The binder covers a patch of bacterial ferrous iron transport protein A made up of a helix, neighboring loops and a strand with exposed backbone. Hydrophobic side chains occupy the middle of this surface, with lysines and arginines around them.

Target sequence: MGDGLRSGDGLRSLAVGERASVIGFKEGTKHYRQKLLAMGLTPGAEITVVRVAPLGDPVEIKVRGFSLSLRKDEADALKIERLAP

Starting minibinder, 92 residues: SKSIKEIAEEVADTYKEVLPQRYKGNGGKATFEDFLAHAKEVTKYMAKYIKNGGEEEEEEEEEELSEETKEIIKIALELIKKIISDYLKKNQ

Modelled complex:
Amino acid sequence: MGDGLRSGDGLRSLAVGERASVIGFKEGTKHYRQKLLAMGLTPGAEITVVRVAPLGDPVEIKVRGFSLSLRKDEADALKIERLAP
Amino acid sequence: SKSIKEIAEEVADTYKEVLPQRYKGNGGKATFEDFLAHAKEVTKYMAKYIKNGGEEEEEEEEEELSEETKEIIKIALELIKKIISDYLKKNQ
Repeated sequence: MGDGLRSGDGLRSLAVGERASVIGFKEGTKHYRQKLLAMGLTPGAEITVVRVAPLGDPVEIKVRGFSLSLRKDEADALKIERLAP
Repeated sequence: SKSIKEIAEEVADTYKEVLPQRYKGNGGKATFEDFLAHAKEVTKYMAKYIKNGGEEEEEEEEEELSEETKEIIKIALELIKKIISDYLKKNQ
């Protein structure tokens, strides 16, 4: 009964330097989807974690060749899949 | 419901909102062509999202985008070109 809440599903659980692919958006996050899409966080986009602040806010990532900083609620809206080393 | 023009304007307005963060994230070195290429990549997803009332994308388009979605993208990109141009002129 916990498959949908696995540890490490969120962007903020990634280590610096880890790569992931955007696979979609979590339920209940429609408010942020348009902005995240406009930033380049579209399905299939590869991201790399550059920095995670001590409290997990903000998270700095690199996507499509540029760095951007995501607030906690924006980072939490993403569904991601870790990419194998 | 929203017209093609209204959807295109909403797409363009959202892109305008994120431009400062993209510019900063590229170290202030991105060219017009860099921003336009990125806009072309993301506009189809934004257009579908707004057209569908914010609902999740479904797996149903195999061949190509609908004519309505293509028109939305075309209009949005024309607006975005001006937005990028104006932004770079102001911030260089």

The binder's helix 1 runs from Gln34, Ala38 and Met39 on the target helix to Phe66 and Leu68 on the target strand. Its helix 2 meets the same target helix and the loop residues Thr42, Pro43 and Arg64. All structures and binding effects here are inferred by computation, and none has been measured. Each mutant is made from the incumbent, the best design so far, and compared with it.

## Tyr49Phe + Glu55Gln

Binder Tyr49, on helix 2, lies against target Arg33, Gln34 and Leu37 and hydrogen-bonds to the backbone of target Lys30. Loop residue Glu55 grazes target Lys30 and Arg33. The swaps are predicted to be tolerated, without gain, so the starting design stays. Phe49 loses the hydrogen bond but keeps the packing, suggesting that the hydroxyl is dispensable. Gln55 makes no lasting contact.

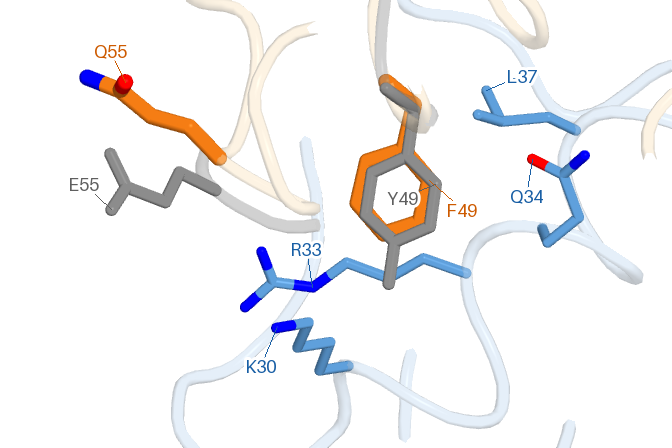
Tyr49Phe + Glu55Gln, with old side chains gray, new ones orange, and target Lys30, Arg33, Gln34 and Leu37 blue. Dashes in these pictures mark polar contacts in a single prediction; a bond that most other predictions lack is treated as absent in the text.

## Glu41Gln + Glu55Ala

Binder Glu41, on helix 2, forms a salt bridge with target Arg64, while Glu55 sits at the rim. The calculation is indifferent to this pair. Gln41 still rests against Arg64, Ala55 brushes target Arg33, and binder Asn26 picks up target Phe66. The salt bridge may be worth little, as is common where water competes for the charges.

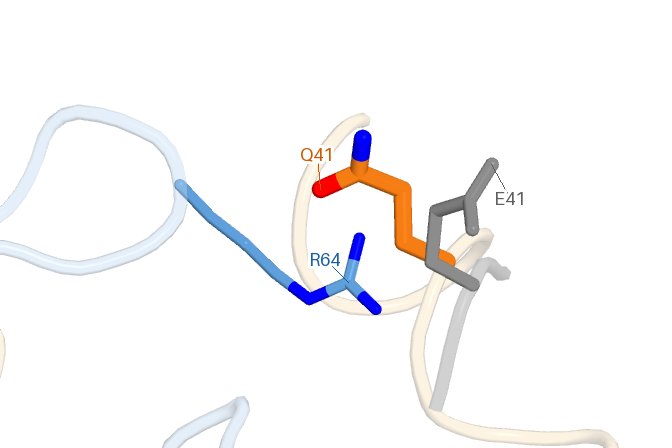
Glu41Gln beside target Arg64.

## Thr14Ser + Glu55Met

Thr14, on binder helix 1, leans on target Gln34 and is swapped along with the peripheral Glu55. This mutant is predicted to destabilize the complex. Ser14 hydrogen-bonds to Gln34, but binder Met46 loses its contact with that residue, and Met55 finds no steady partner. Since other swaps at 55 are tolerated, the missing threonine methyl is the likelier cause.

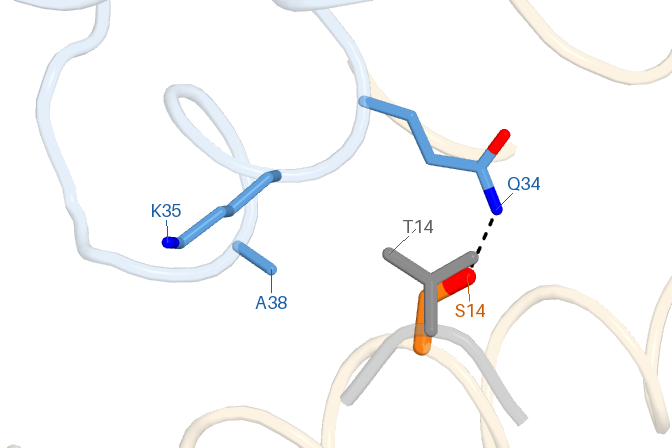
Thr14Ser near target Gln34, Lys35 and Ala38.

## Val42Phe + Ile50His

On binder helix 2, Val42 touches target Thr42 and Ile50 touches target Gln34. The calculation strongly disfavors the mutant. It yields no reliable binding pose, so there are no new contacts to interpret. A ring may be too large for position 42, or histidine too polar for position 50.

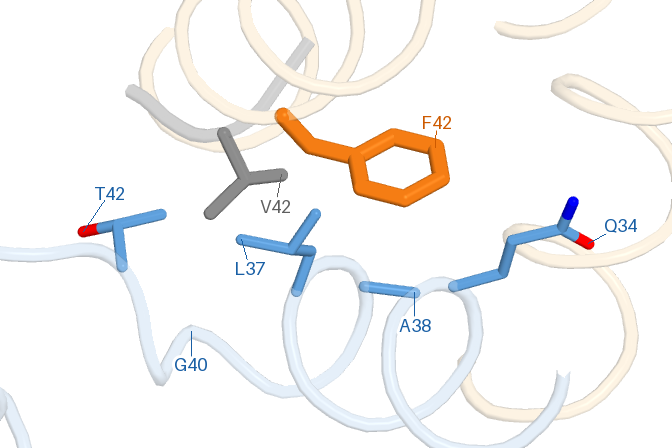
Val42Phe with target Leu37, Ala38, Gly40 and Thr42.

## Gln21Leu + Glu41Leu

Binder Gln21, on helix 1, contacts target Met39 and Leu68 and hydrogen-bonds to the Ser69 backbone; Glu41 pairs with target Arg64. Predicted stability is about unchanged. Leu21 only skims the target, Leu41 stays against Arg64, and binder Val42 leaves target Thr42. Neither polar interaction appears essential.

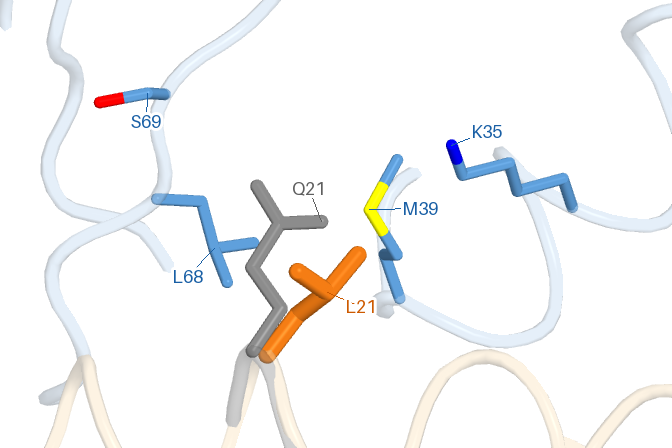
Gln21Leu among target Lys35, Met39, Leu68 and Ser69.

## Val11Asn + Val18Phe

Both valines belong to binder helix 1. Val11 has no persistent target contact, whereas Val18 nestles among target Lys35, Ala38 and Met39. The pair is predicted to be severely damaging, and the binder cannot be placed with confidence. Phenylalanine plausibly overfills the space at 18, though asparagine, a poor helix former, could also weaken the binder's fold.

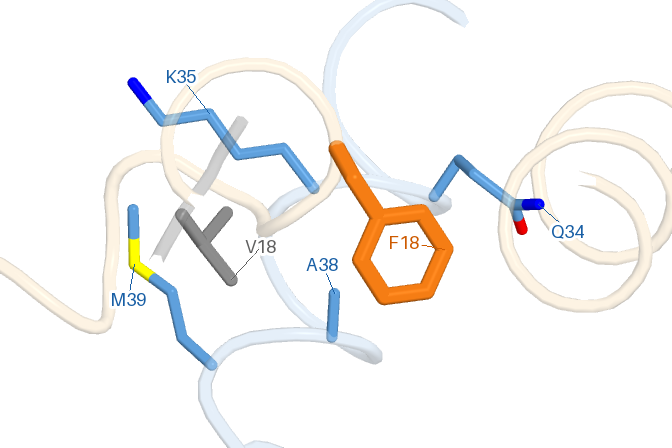
Val18Phe laid onto the earlier design's pose, with target Gln34, Lys35, Ala38 and Met39.

## Gln21Arg + Glu41Arg

Arginines replace binder Gln21, which bonds to the target Ser69 backbone, and Glu41, the partner of target Arg64. The calculation puts this mutant level with the incumbent. Arg21 keeps the backbone bond and adds a salt bridge to target Glu74, but it sits near target Lys35, and Arg41 lies against Arg64. Binder Tyr23 takes over from Gly25 in bonding to target Ser67. The new attraction may be offset by these like charges and by lost packing at binder Val42 and Met46.

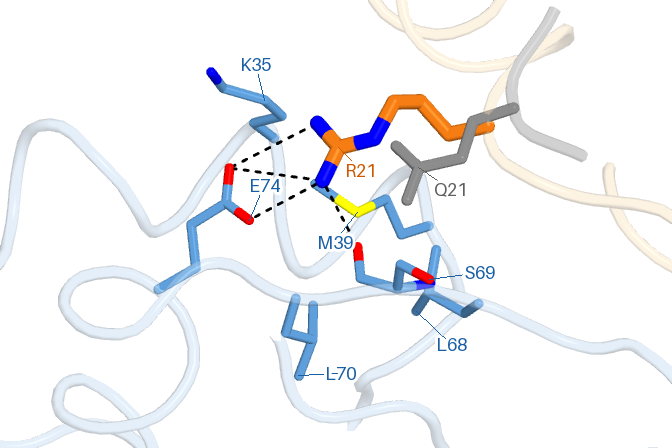
Gln21Arg with target Lys35, Met39, Ser69 and Glu74.

## Thr14Tyr + Arg22Phe

On binder helix 1, Thr14 meets target Gln34 and Arg22 lies along target Phe66. The aromatic pair is disfavored by the calculation. Tyr14 still touches Gln34, and Phe22 spreads over target Met39, Phe66 and Leu68. However, binder Gly25 loses its backbone bond to target Ser67, and binder Met46 leaves Gln34. The added bulk may nudge neighboring contacts apart, and either ring could be responsible.

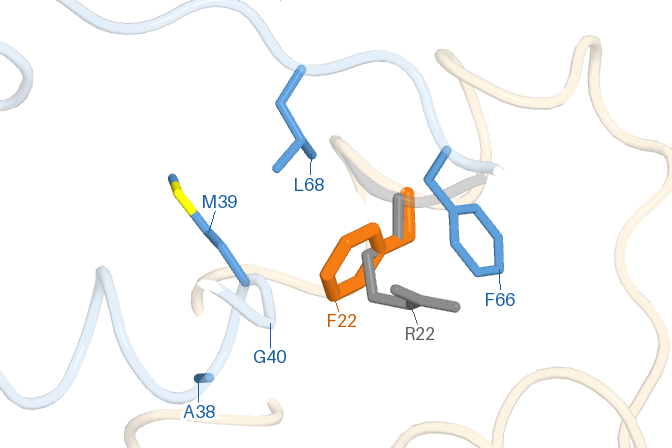
Arg22Phe beside target Met39, Phe66 and Leu68.

## Val11Gln + Met46Lys

Binder Met46, on helix 2, rests on target Gln34 and Ala38, while Val11 has no steady partner on the target. These swaps are predicted to destabilize the complex greatly, and no trustworthy pose emerges. Burying a lysine against a target helix already rich in positive charge is probably costly, although Gln11 may contribute.

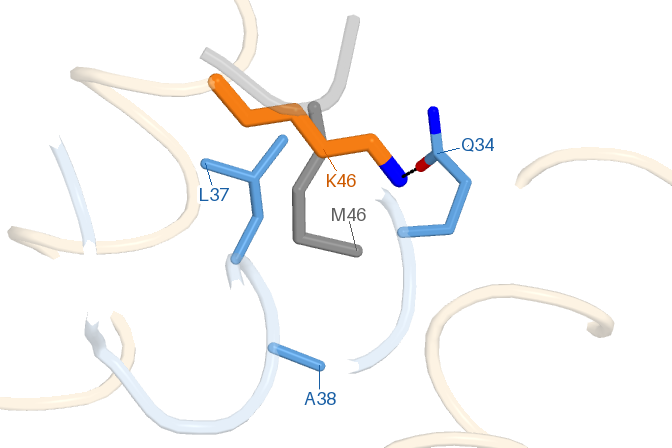
Met46Lys with target Gln34, Leu37 and Ala38.

## Phe35Leu + Glu55Asp

Binder Phe35, on helix 2, makes no sustained target contact, and Glu55 just reaches target Lys30 and Arg33. The calculation favors this mutant, which becomes the incumbent. Leu35 also lacks steady contact and Asp55 only grazes Lys30, so their own contacts do not explain the gain. Elsewhere, binder Glu10 and Thr14 gain hydrogen bonds to target Gln34 and binder His38 meets target Phe66, while binder Val42 and Met46 lose some packing. The helices may have settled differently.

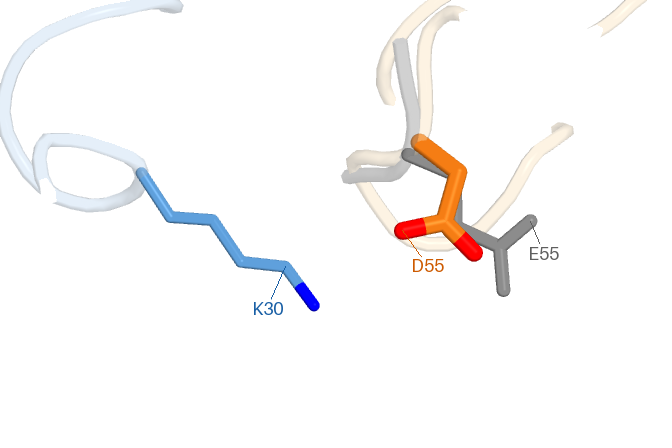
Glu55Asp near target Lys30.

## Arg22Leu + Glu56Asp

Binder Arg22 lies against target Phe66, and loop residue Glu56 brushes target Phe25 and Arg33. Together the swaps are predicted to stabilize the complex, and both are carried forward. Leu22 touches target Met39 as well as Phe66, while Asp56 skims Arg33. Binder Asn26 and Leu35 also close on Phe66, although the recent hydrogen bonds to target Gln34 disappear. Leucine plausibly suits this hydrophobic patch by removing a charge without adding the bulk of phenylalanine.

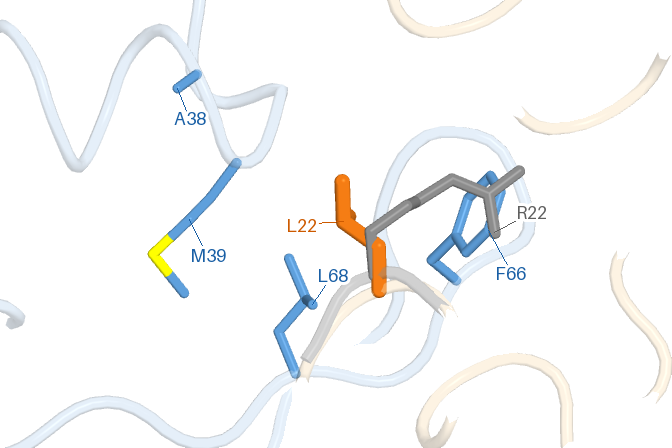
Arg22Leu among target Ala38, Met39, Phe66 and Leu68.

## Glu41Asp + Glu57Arg

Binder Glu41 bridges to target Arg64, and loop residue Glu57 sits near the like charge of target Glu27. The predicted effect is neutral, and the incumbent stays. Asp41 preserves the salt bridge, while Arg57 makes no lasting contact. Relieving repulsion at the rim seems to bring little, or is offset by losses such as binder Leu22 leaving target Met39.

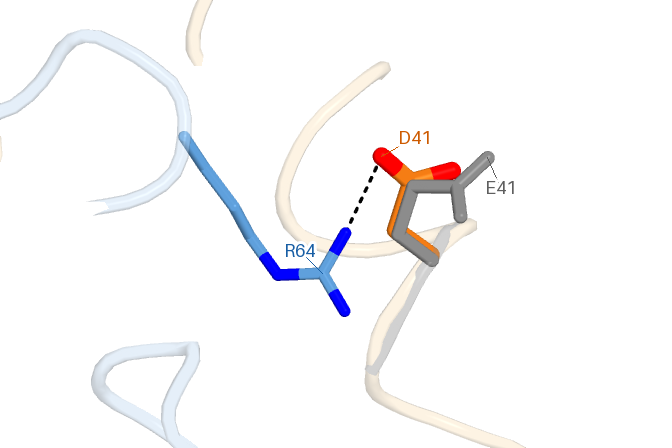
Glu41Asp beside target Arg64.

## Gln21Lys + Asp34Glu

Binder Gln21 now contacts target Leu68 and the Ser69 backbone, while Asp34, on helix 2, grazes target Phe66. The pair is predicted to be tolerated, but offers no advance and is not kept. Lys21 lies on target Met39 and pairs with target Glu74, binder Glu17 pairs with target Lys35, and Glu34 remains marginal. Position 21 appears to trade one set of contacts for another of similar value.

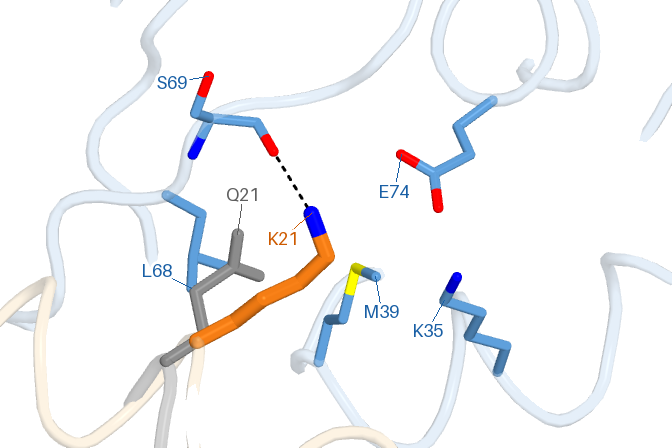
Gln21Lys with target Met39, Leu68, Ser69 and Glu74.

## Val18Glu + Glu41Trp

Binder Val18 sits among target Lys35, Ala38 and Met39, and Glu41 holds its bridge to target Arg64. This combination is predicted to be damaging. Glu18 keeps the same neighbors, and Trp41 lies on Arg64 and hydrogen-bonds to target Thr42. Binder Leu22 and His38, however, lose interactions with Met39. A carboxylate in valine's largely nonpolar niche probably pays for shedding water, though the bulky tryptophan may also disturb His38.

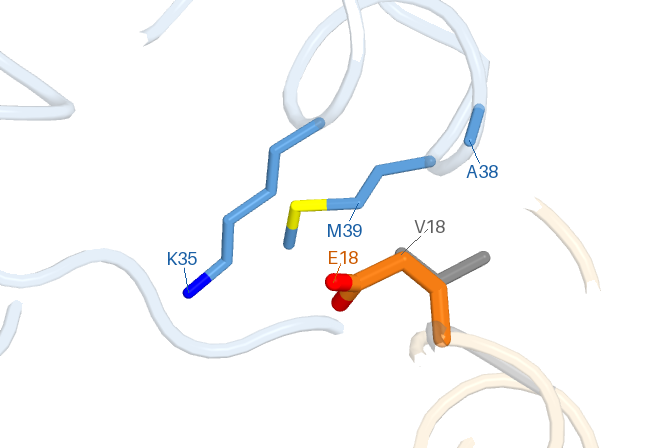
Val18Glu against target Lys35, Ala38 and Met39.

## Leu35Gln + Asp56Trp

Binder Leu35 now rests on target Phe66, whereas Asp56 scarcely reaches target Arg33. The calculation disfavors the mutant. Trp56 spreads across target Gly24, Phe25, Arg33, Leu37 and Pro43, but Gln35 nearly lets go of Phe66 and binder His38 leaves target Arg64. Broad new contact at the rim apparently does not make up for looser packing near Phe66, and may carry a cost of its own.

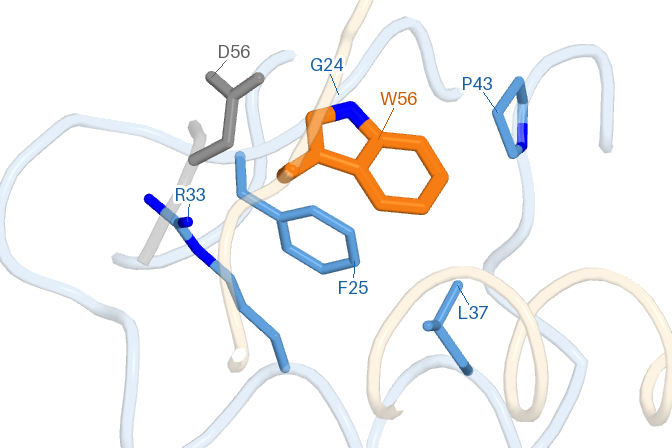
Asp56Trp, with the old binder laid onto the new pose, beside target Gly24, Phe25, Arg33, Leu37 and Pro43.

## Ala30Lys + Tyr49Phe

Ala30, in the loop between binder helices 1 and 2, lightly touches target Phe66. Binder Tyr49 covers target Arg33, Gln34 and Leu37 and bonds to the target Lys30 backbone. The swaps are predicted to be advantageous, giving a new incumbent. The binder's new Lys30 lies along Phe66 and hydrogen-bonds to the target Gly65 backbone, while Phe49 keeps tyrosine's neighbors through packing alone. Binder Asn26 replaces Gly25 in bonding to target Ser67. Because Tyr49Phe was earlier part of a neutral pair, the lysine is the likelier contributor, though the background has changed.

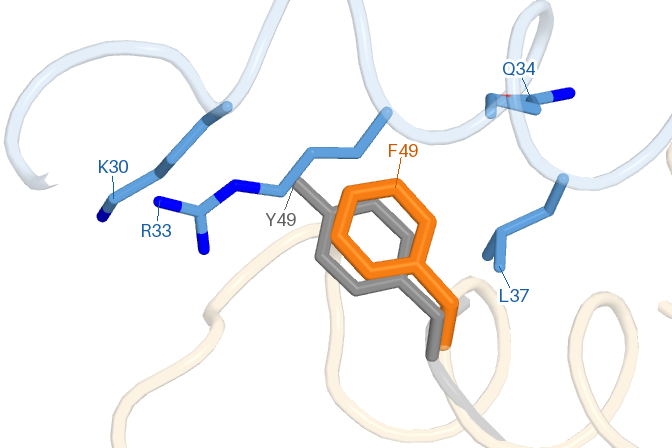
Tyr49Phe with target Lys30, Arg33, Gln34 and Leu37.

## Val42Ala + Asp56Glu

In this incumbent, binder Val42 contacts target Ala38 and Thr42, and Asp56 forms a salt bridge with target Arg33. The mutant is predicted to destabilize the complex. Ala42 retains only Ala38, Glu56 has no steady partner, and binder His38 leaves target Arg64. An underfilled space at 42, the lost bridge, or both could account for the result.

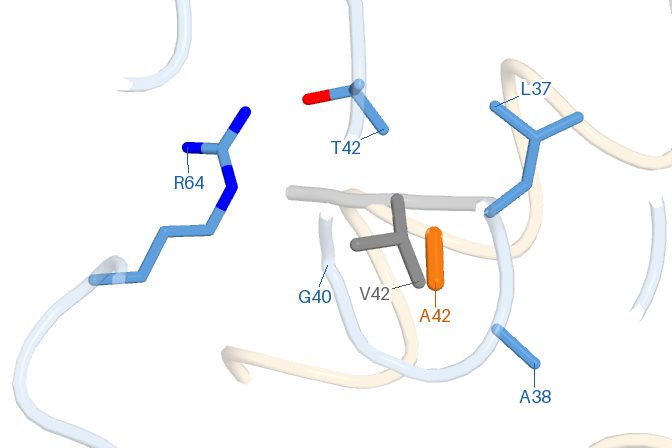
Val42Ala near target Leu37, Ala38, Thr42 and Arg64.

## The resulting design

The best design carries Arg22Leu + Ala30Lys + Phe35Leu + Tyr49Phe + Glu55Asp + Glu56Asp. The calculation strongly favors it over the start and models its interface with confidence.

Final sequence: SKSIKEIAEEVADTYKEVLPQLYKGNGGKKTFEDLLAHAKEVTKYMAKFIKNGGDDEEEEEEEELSEETKEIIKIALELIKKIISDYLKKNQ

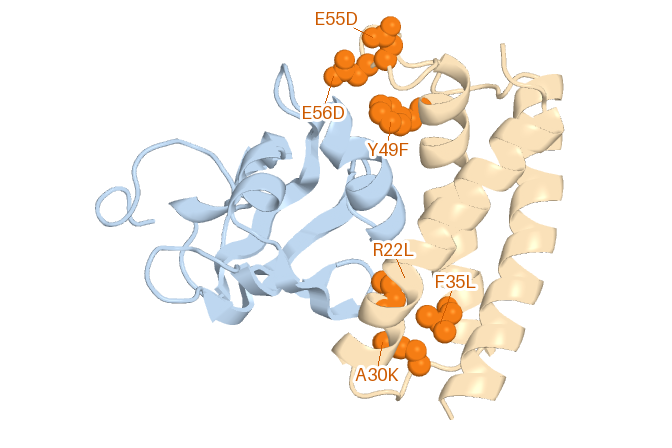
The final complex, with the target pale blue, the binder pale orange and side chains that differ from the start as orange spheres.

## What this target wants

The predictions favor closely fitted, uncharged side chains against the target helix: binder Thr14 and Ile50 at target Gln34, binder Val18, Val42 and Met46 around target Ala38, and an aromatic ring at binder position 49 over target Leu37. Around target Phe66 they favor binder leucines at 22 and 35, supported by Asn26, His38 and a lysine at 30 that also reaches the target backbone. At the basic rim, the favored design has aspartates at binder positions 55 and 56, the latter pairing with target Arg33.

Binder positions 21 and 41 accept varied chemistry, and extra salt bridges from 21 bring no predicted gain. The calculations argue against large rings at binder positions 14, 18 and 42, charges at 18 and 46, trimming 14 or 42, and polar residues at 35 or 50. Because every swap comes paired with another, each of these single-position preferences remains an inference.